The target was an acyl carrier protein from Paracoccaceae, possibly a single domain of it.

Target sequence: MPEVEHTLRNLTAKILSVESDRISREASFAEGLGIDSLDSVELQMAYEEAFEIEITDSDAGRLVTFGQAVDHVRSLLAAQGPSSPEGEERTAA

Starting nanobody (VHH) binder, numbered sequentially along the chain: QVQLQESGGGLVQAGGSLRLSCAASGSIVSKAVSTWYRQAPGKQREWVATMYIGGLTLYASSVEGRFTLSRDNAKNTVYLQMNSLKPEDTAVYYCNLLVGLDSYWGQGTQVTVSS

A model of the two together, with the target as the first chain:
């Protein structure tokens, strides 16, 4: 499995003070992990600092599950270089 | 191509110390999420510790207080200082550097702690 997901899971477990085995890709932040709006701001800031990325408030609002957060972080990391060359209308350099 | 070389393993008495090194061939350590894993015979690979790009370090509960991560960006090297070693720490230790989506692994270094 990708190292992004694993390191993000351990960070999430630390910030939320939950066992990492509770944090499946399907785990919802609000319902499954029980976070409130202050927790979500803390988590967003922790992700940004840990990986040196920027997560807009609009995007953060769409991240309902841990798996969605993993996929978003991966997409932000990919944007520092070429995105997938297939299935996209973007020009490769 | 980036290459990682772990070193510093060996045989040590319980209560002793070792410092593992993970040296990278390119200038990537300052931009990496650095993680140590270990694997004992017949067991699944276990997370040990992570240093994130911003400097936060996290440790598995089994090693917290005894192990310390550090890095030297000028030498392109990550270190794992292991103190108060126990027989349960016996394993092959692996270094992983994650730079963006690129993941680099070393070959592992054996640590054996005798009672």

All structures and binding effects described here were model predictions, and experiments might show otherwise.

The first round introduced L98N into the binder's CDR3, where the leucine had rested against target residues E3 and V4. Predicted affinity following L98N turned out far lower, and no reliable binding pose emerged. Asparagine is close to leucine in size but polar, which suggested that the surface around V4 needed a hydrophobic partner. The starting sequence remained the working design.

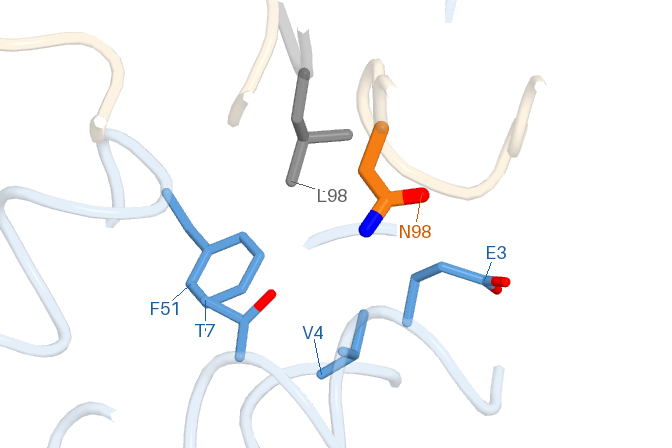
L98N beside target E3, V4, T7 and F51, with the old side chain gray, the new one orange and target residues blue, as in all close-ups. Here and below, any dashes link polar atoms that lie close in one sampled model; some don't hold up in repeat predictions, and the text doesn't count them.

N96I altered a nearby CDR3 asparagine that only grazed the target's E3. With this replacement, the target was predicted to find the binder a much looser partner, and N96I was dropped. The complex could not be modelled with confidence, and so faint an original contact did not explain the size of the loss.

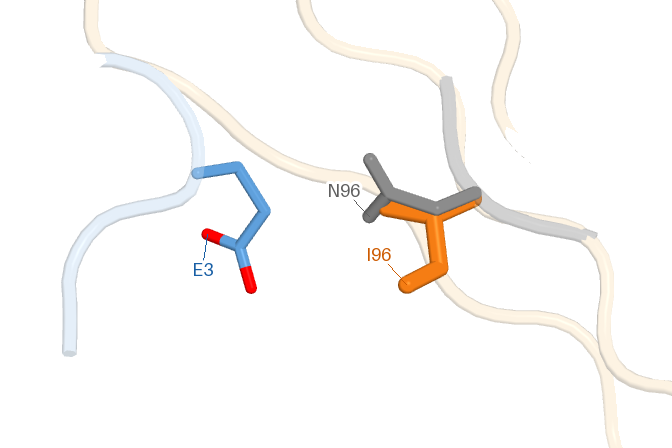
N96I laid onto the working design's pose, with target E3.

In CDR2, G54L added a side chain where glycine had lightly brushed target E49 and A50. There was reason to expect that G54L made binding weaker. The leucine lay against E49, but the binder's framework residues Y37 and W47 lost their contacts with target H6, including the hydrogen bond from Y37. The extra bulk may have tilted the binder away from H6, and glycine was retained.

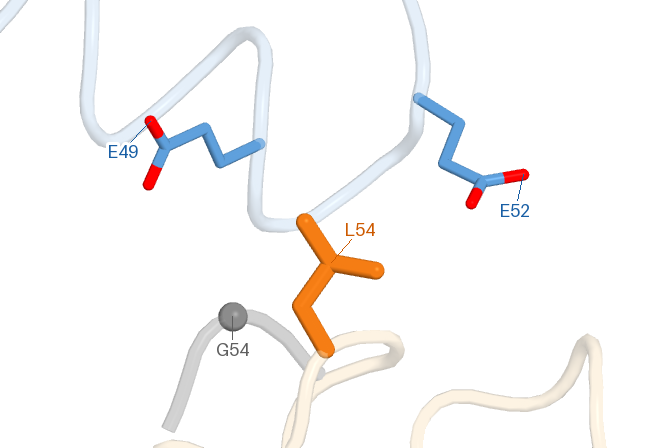
G54L with target E49 and E52.

The next round tested S103K, at a CDR3 serine that was hydrogen-bonded to target E3. When S103K was introduced, predicted binding weakened. The lysine lay along E3 and formed a salt bridge with it, while the binder's Y52 lost contact with target F51. A long, flexible side chain apparently served less well here than a short hydroxyl, despite its complementary charge, so the serine stayed.

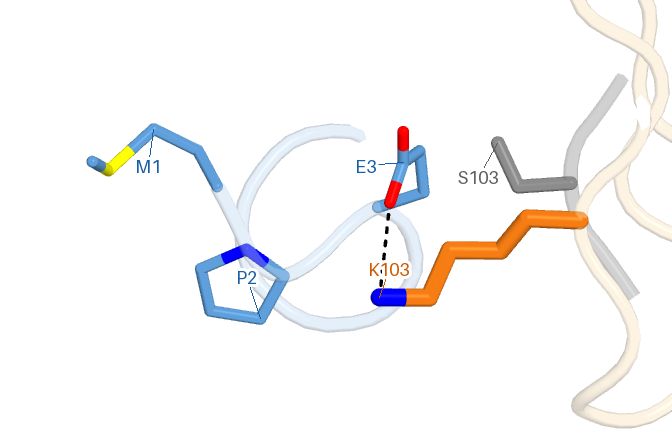
S103K with target M1, P2 and E3.

I53V shortened a CDR2 isoleucine that touched target F51 and E52 and shared a backbone hydrogen bond with A50. Applied to the working design, I53V disfavored binding in the model and was not kept. Valine preserved the backbone bond and touched A50 and E52, but no longer reached F51. The extra carbon of isoleucine probably mattered because it covered part of that aromatic ring.

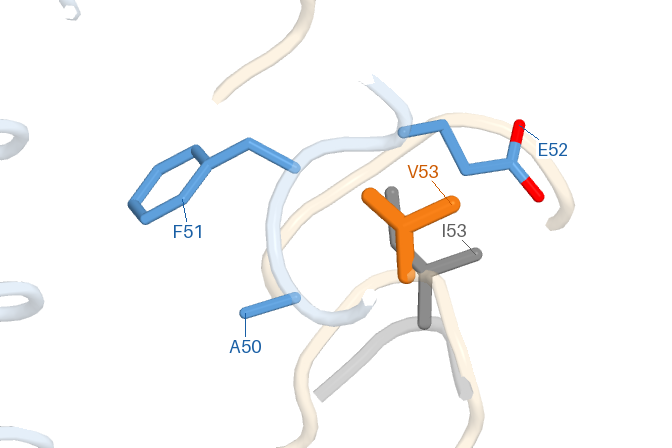
I53V with target A50, F51 and E52.

T35I replaced a CDR1 threonine at the margin of contact with target T7. The variant was set against the working design, and its computed binding was inferior. Isoleucine pressed on T7 and the binder's S103 drew closer to target E3, while the binder's W47 parted from target H6. These mixed changes offered no clear explanation, and threonine was left in place.

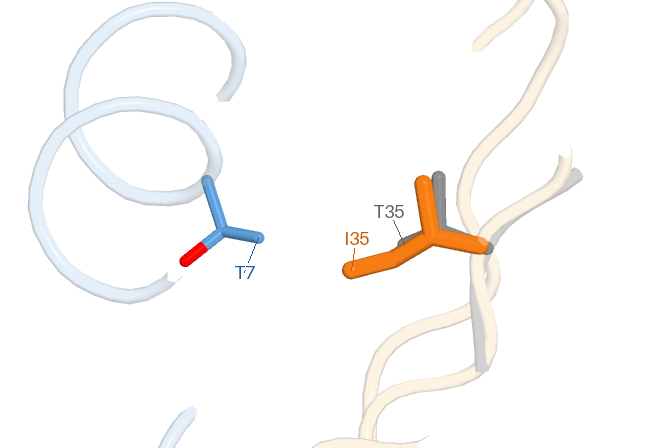
T35I with target T7.

Y52D concerned a CDR2 tyrosine that lay against target T7, L11, A50 and F51 and was hydrogen-bonded to the backbone of T7. Modelled affinity following Y52D turned out much lower, with no dependable pose, and the replacement was discarded. A short, charged aspartate presumably could not cover this largely nonpolar patch and would have been costly to shield from water.

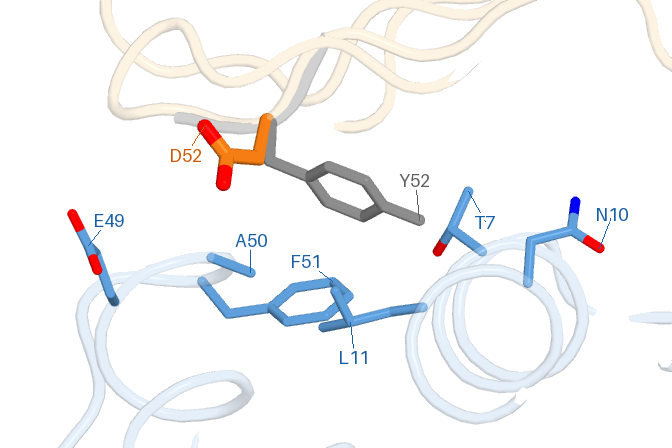
Y52D laid onto the working design's pose, with target T7, N10, L11, E49, A50 and F51.

Position 103 was revisited with S103P, which removed the serine that hydrogen-bonded to target E3. The target was predicted to find this binder a looser partner. Proline touched E3 without a hydrogen bond, and the binder's Y52 again lost target F51. Since lysine and proline had both fallen short, the small hydroxyl side chain seemed the better fit beside E3, and it was retained.

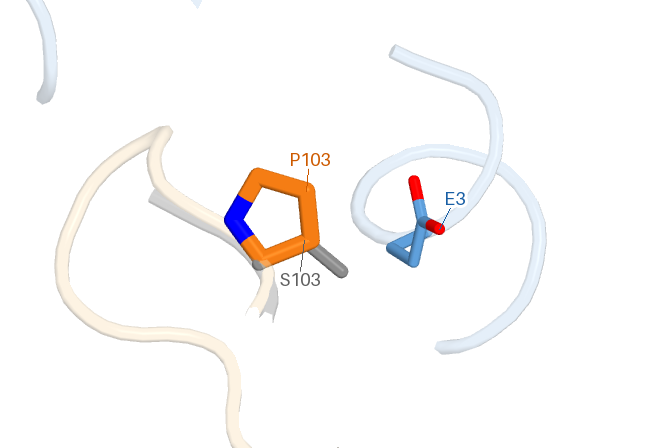
S103P with target E3.

L101K changed the CDR3 leucine that sat against R74, L77 and A78 on the target's C-terminal helix. There was reason to expect that L101K made binding far weaker. No convincing complex was obtained, and the working design was unchanged. Lysine would have brought a positive charge close to R74 and onto the nonpolar L77 and A78, both plausible penalties.

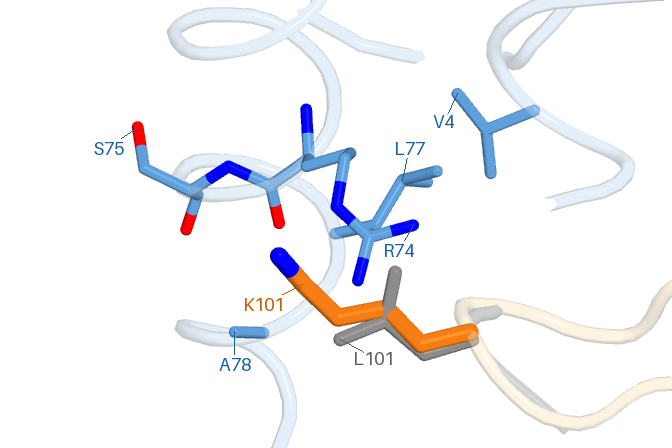
L101K laid onto the working design's pose, with target V4, R74, S75, L77 and A78.

L58I exchanged a CDR2 leucine, in contact with target N10 and K14, for its isomer. When L58I was introduced, predicted binding improved, and the variant became the working design. Isoleucine touched the same two residues. Elsewhere, the binder's S103 gained close contact with target E3, and its W47 lost contact with target H6. Branching nearer the backbone may have fitted the helix surface better, although the contacts did not establish this.

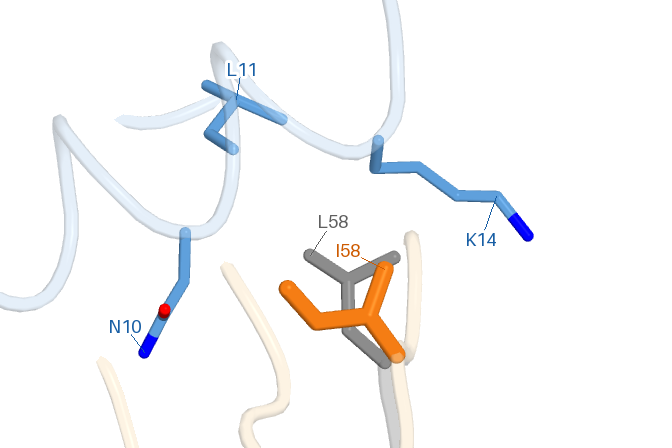
L58I with target N10, L11 and K14.

On this background, V33Y enlarged a CDR1 valine that nestled against target T7 and F51. The replacement strongly disfavored predicted binding and was set aside. The model found no trustworthy pose, most likely because a space suited to valine could not accommodate a tyrosine ring.

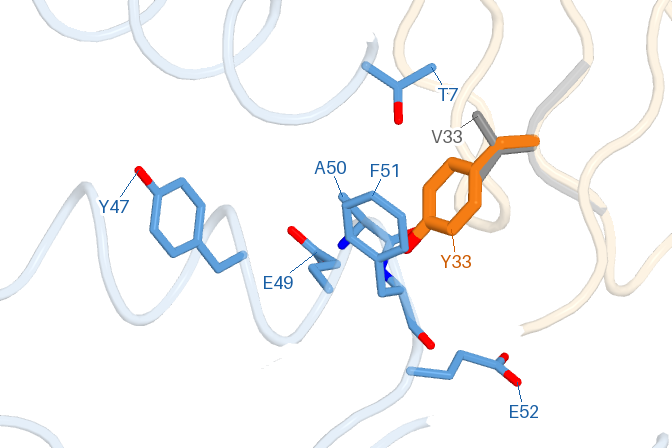
V33Y laid onto the working design's pose, with target T7, Y47, E49, A50, F51 and E52.

Y52Q returned to the CDR2 tyrosine, which now hydrogen-bonded to the backbone of target T7 and L11 and lay against both residues and A50. Set against the working design, the variant showed far inferior computed binding and was not adopted. As with aspartate, its pose was uncertain. Glutamine is neutral and can form hydrogen bonds, so the loss of the ring seemed a likelier common cause than charge.

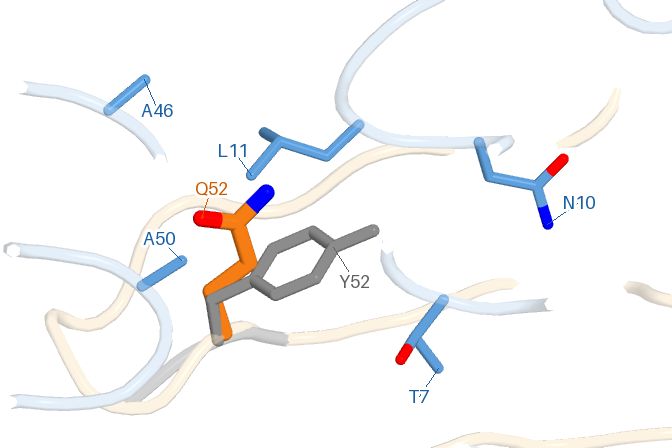
Y52Q laid onto the working design's pose, with target T7, N10, L11, A46 and A50.

Y52F removed only the hydroxyl through which that tyrosine bonded to the target backbone. Predicted affinity following Y52F turned out essentially unchanged. Phenylalanine still covered target T7, L11 and A50. The binder's I58 gained contact with L11, while its V33 lost T7 and its G54 lost a backbone hydrogen bond to target E49. Taken with aspartate and glutamine, this implied that the ring did most of the work. With no gain to carry forward, tyrosine stayed.

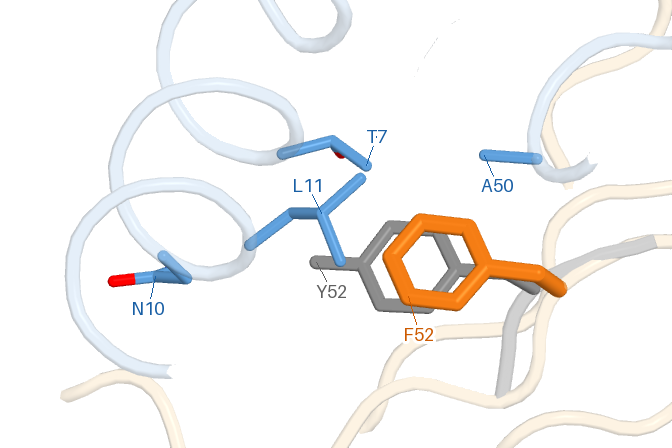
Y52F with target T7, N10, L11 and A50.

L101I altered the branching of the CDR3 leucine facing target R74, L77 and A78. With L101I built in, the target was predicted to find the binder a tighter partner, and the replacement joined L58I in the working design. Isoleucine met the same three residues, so the contacts alone did not account for the gain. It may have fitted the helix more closely while keeping the nonpolar character that lysine lacked.

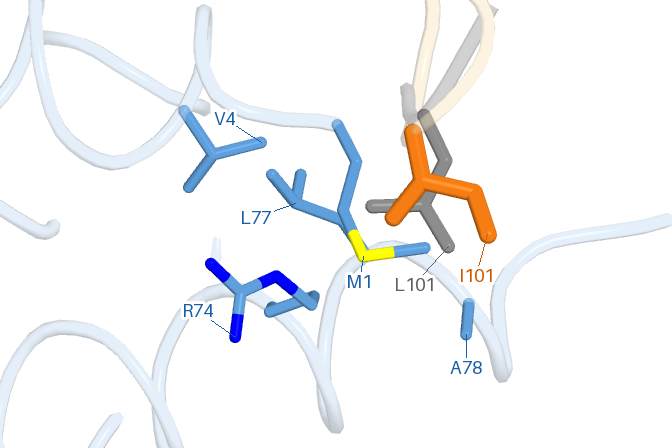
L101I with target M1, V4, R74, L77 and A78.

T57V swapped a hydroxyl for a methyl group at a CDR2 position that made no consistent contact with the target. There was reason to expect that T57V made binding neither stronger nor weaker. Valine likewise stayed clear of the target, which probably explained the indifference, and threonine was kept.

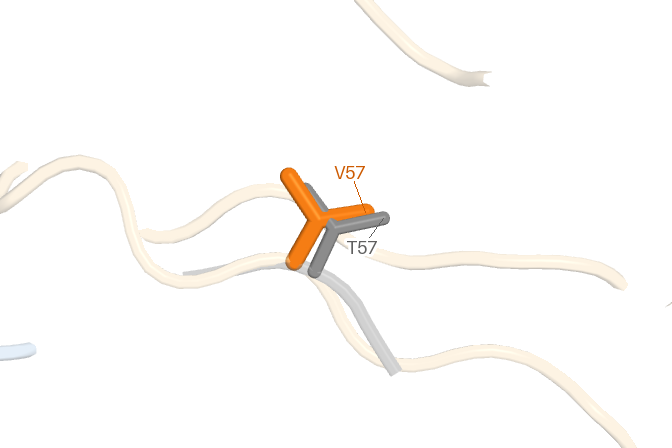
T57V, with no target residue close enough to be drawn.

I101F placed an aromatic ring where the binder's isoleucine touched target R74, L77 and A78. When I101F was introduced, predicted binding weakened sharply, so isoleucine remained. The variant could not be placed confidently on the target. Hydrophobicity alone was apparently insufficient, and the results at this position pointed to a site suited to a branched aliphatic side chain, without charge or the bulk of a ring.

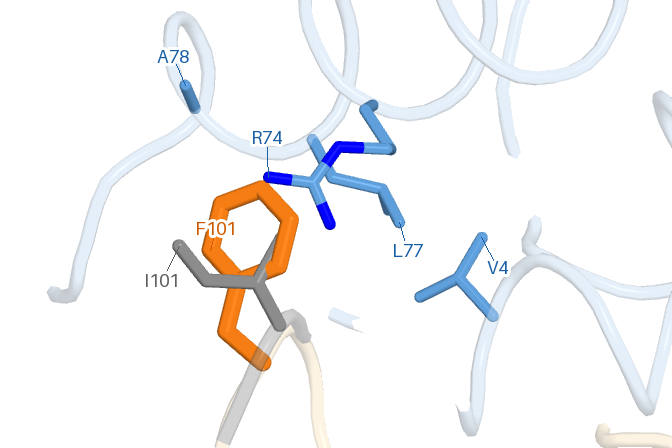
I101F laid onto the working design's pose, with target V4, R74, L77 and A78.

N96H replaced the CDR3 asparagine that skimmed target E3. Applied to the working design, it disfavored modelled binding and was not taken up. Histidine made fuller contact with E3, but the binder's W105 lost E3 and its I101 lost target R74. Since isoleucine had also fared poorly here, a bulkier residue at position 96 may have disturbed the arrangement of CDR3.

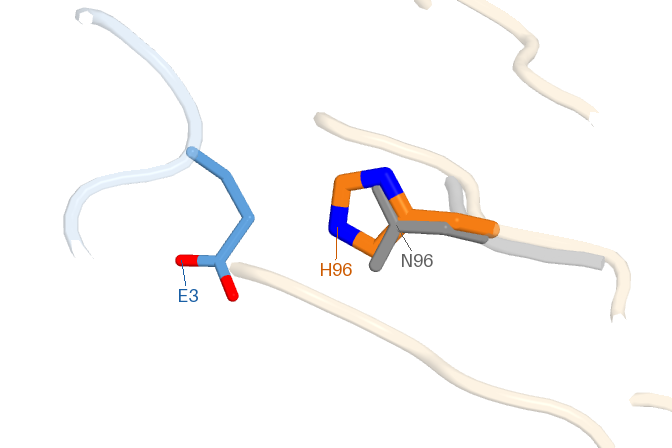
N96H with target E3.

The best design overall carried L58I + L101I and was predicted to bind far better than the starting nanobody, with a confidently modelled interface.

Final binder sequence: QVQLQESGGGLVQAGGSLRLSCAASGSIVSKAVSTWYRQAPGKQREWVATMYIGGLTIYASSVEGRFTLSRDNAKNTVYLQMNSLKPEDTAVYYCNLLVGIDSYWGQGTQVTVSS

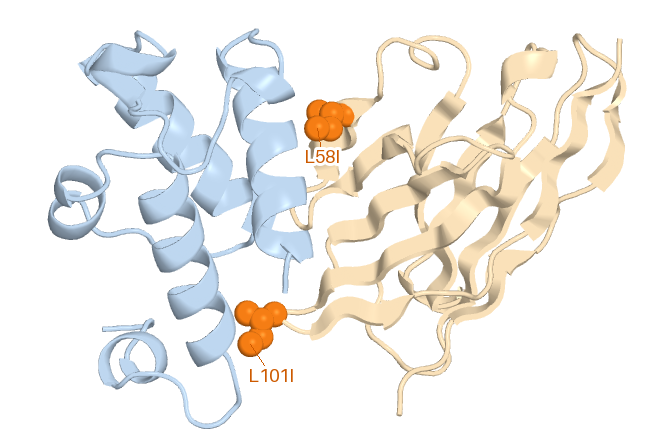
The final complex, with the target pale blue, the binder pale orange and the side chains that differ from the start shown as orange spheres.

The predictions favored a binder that met this target's helices with closely fitted nonpolar side chains. They called for an aromatic ring at binder position 52, tyrosine or phenylalanine, over target T7, L11 and A50. Around it, they preferred a compact valine at 33 against T7 and F51, and an isoleucine at 53 long enough to reach F51. Leucine at 98 suited target E3 and V4. Isoleucine was preferred to leucine both at 58, against N10 and K14, and at 101, against R74, L77 and A78.

Among the polar and small residues, the predictions favored serine at 103 for its hydrogen bond to target E3, glycine at 54 with its backbone bonded to E49, threonine at 35 and asparagine at 96. Position 57 accepted threonine or valine. In the final model, the binder's Y37 and W47 both met target H6, its E64 formed a salt bridge with K14 and its W105 rested on E3, although none of these framework positions was varied. The replacements to avoid, according to the predictions, were polar or charged side chains at 52, 98 and 101, aromatic rings at 33 and 101, and added bulk at 35, 54, 96 and 103, even where it created a new contact.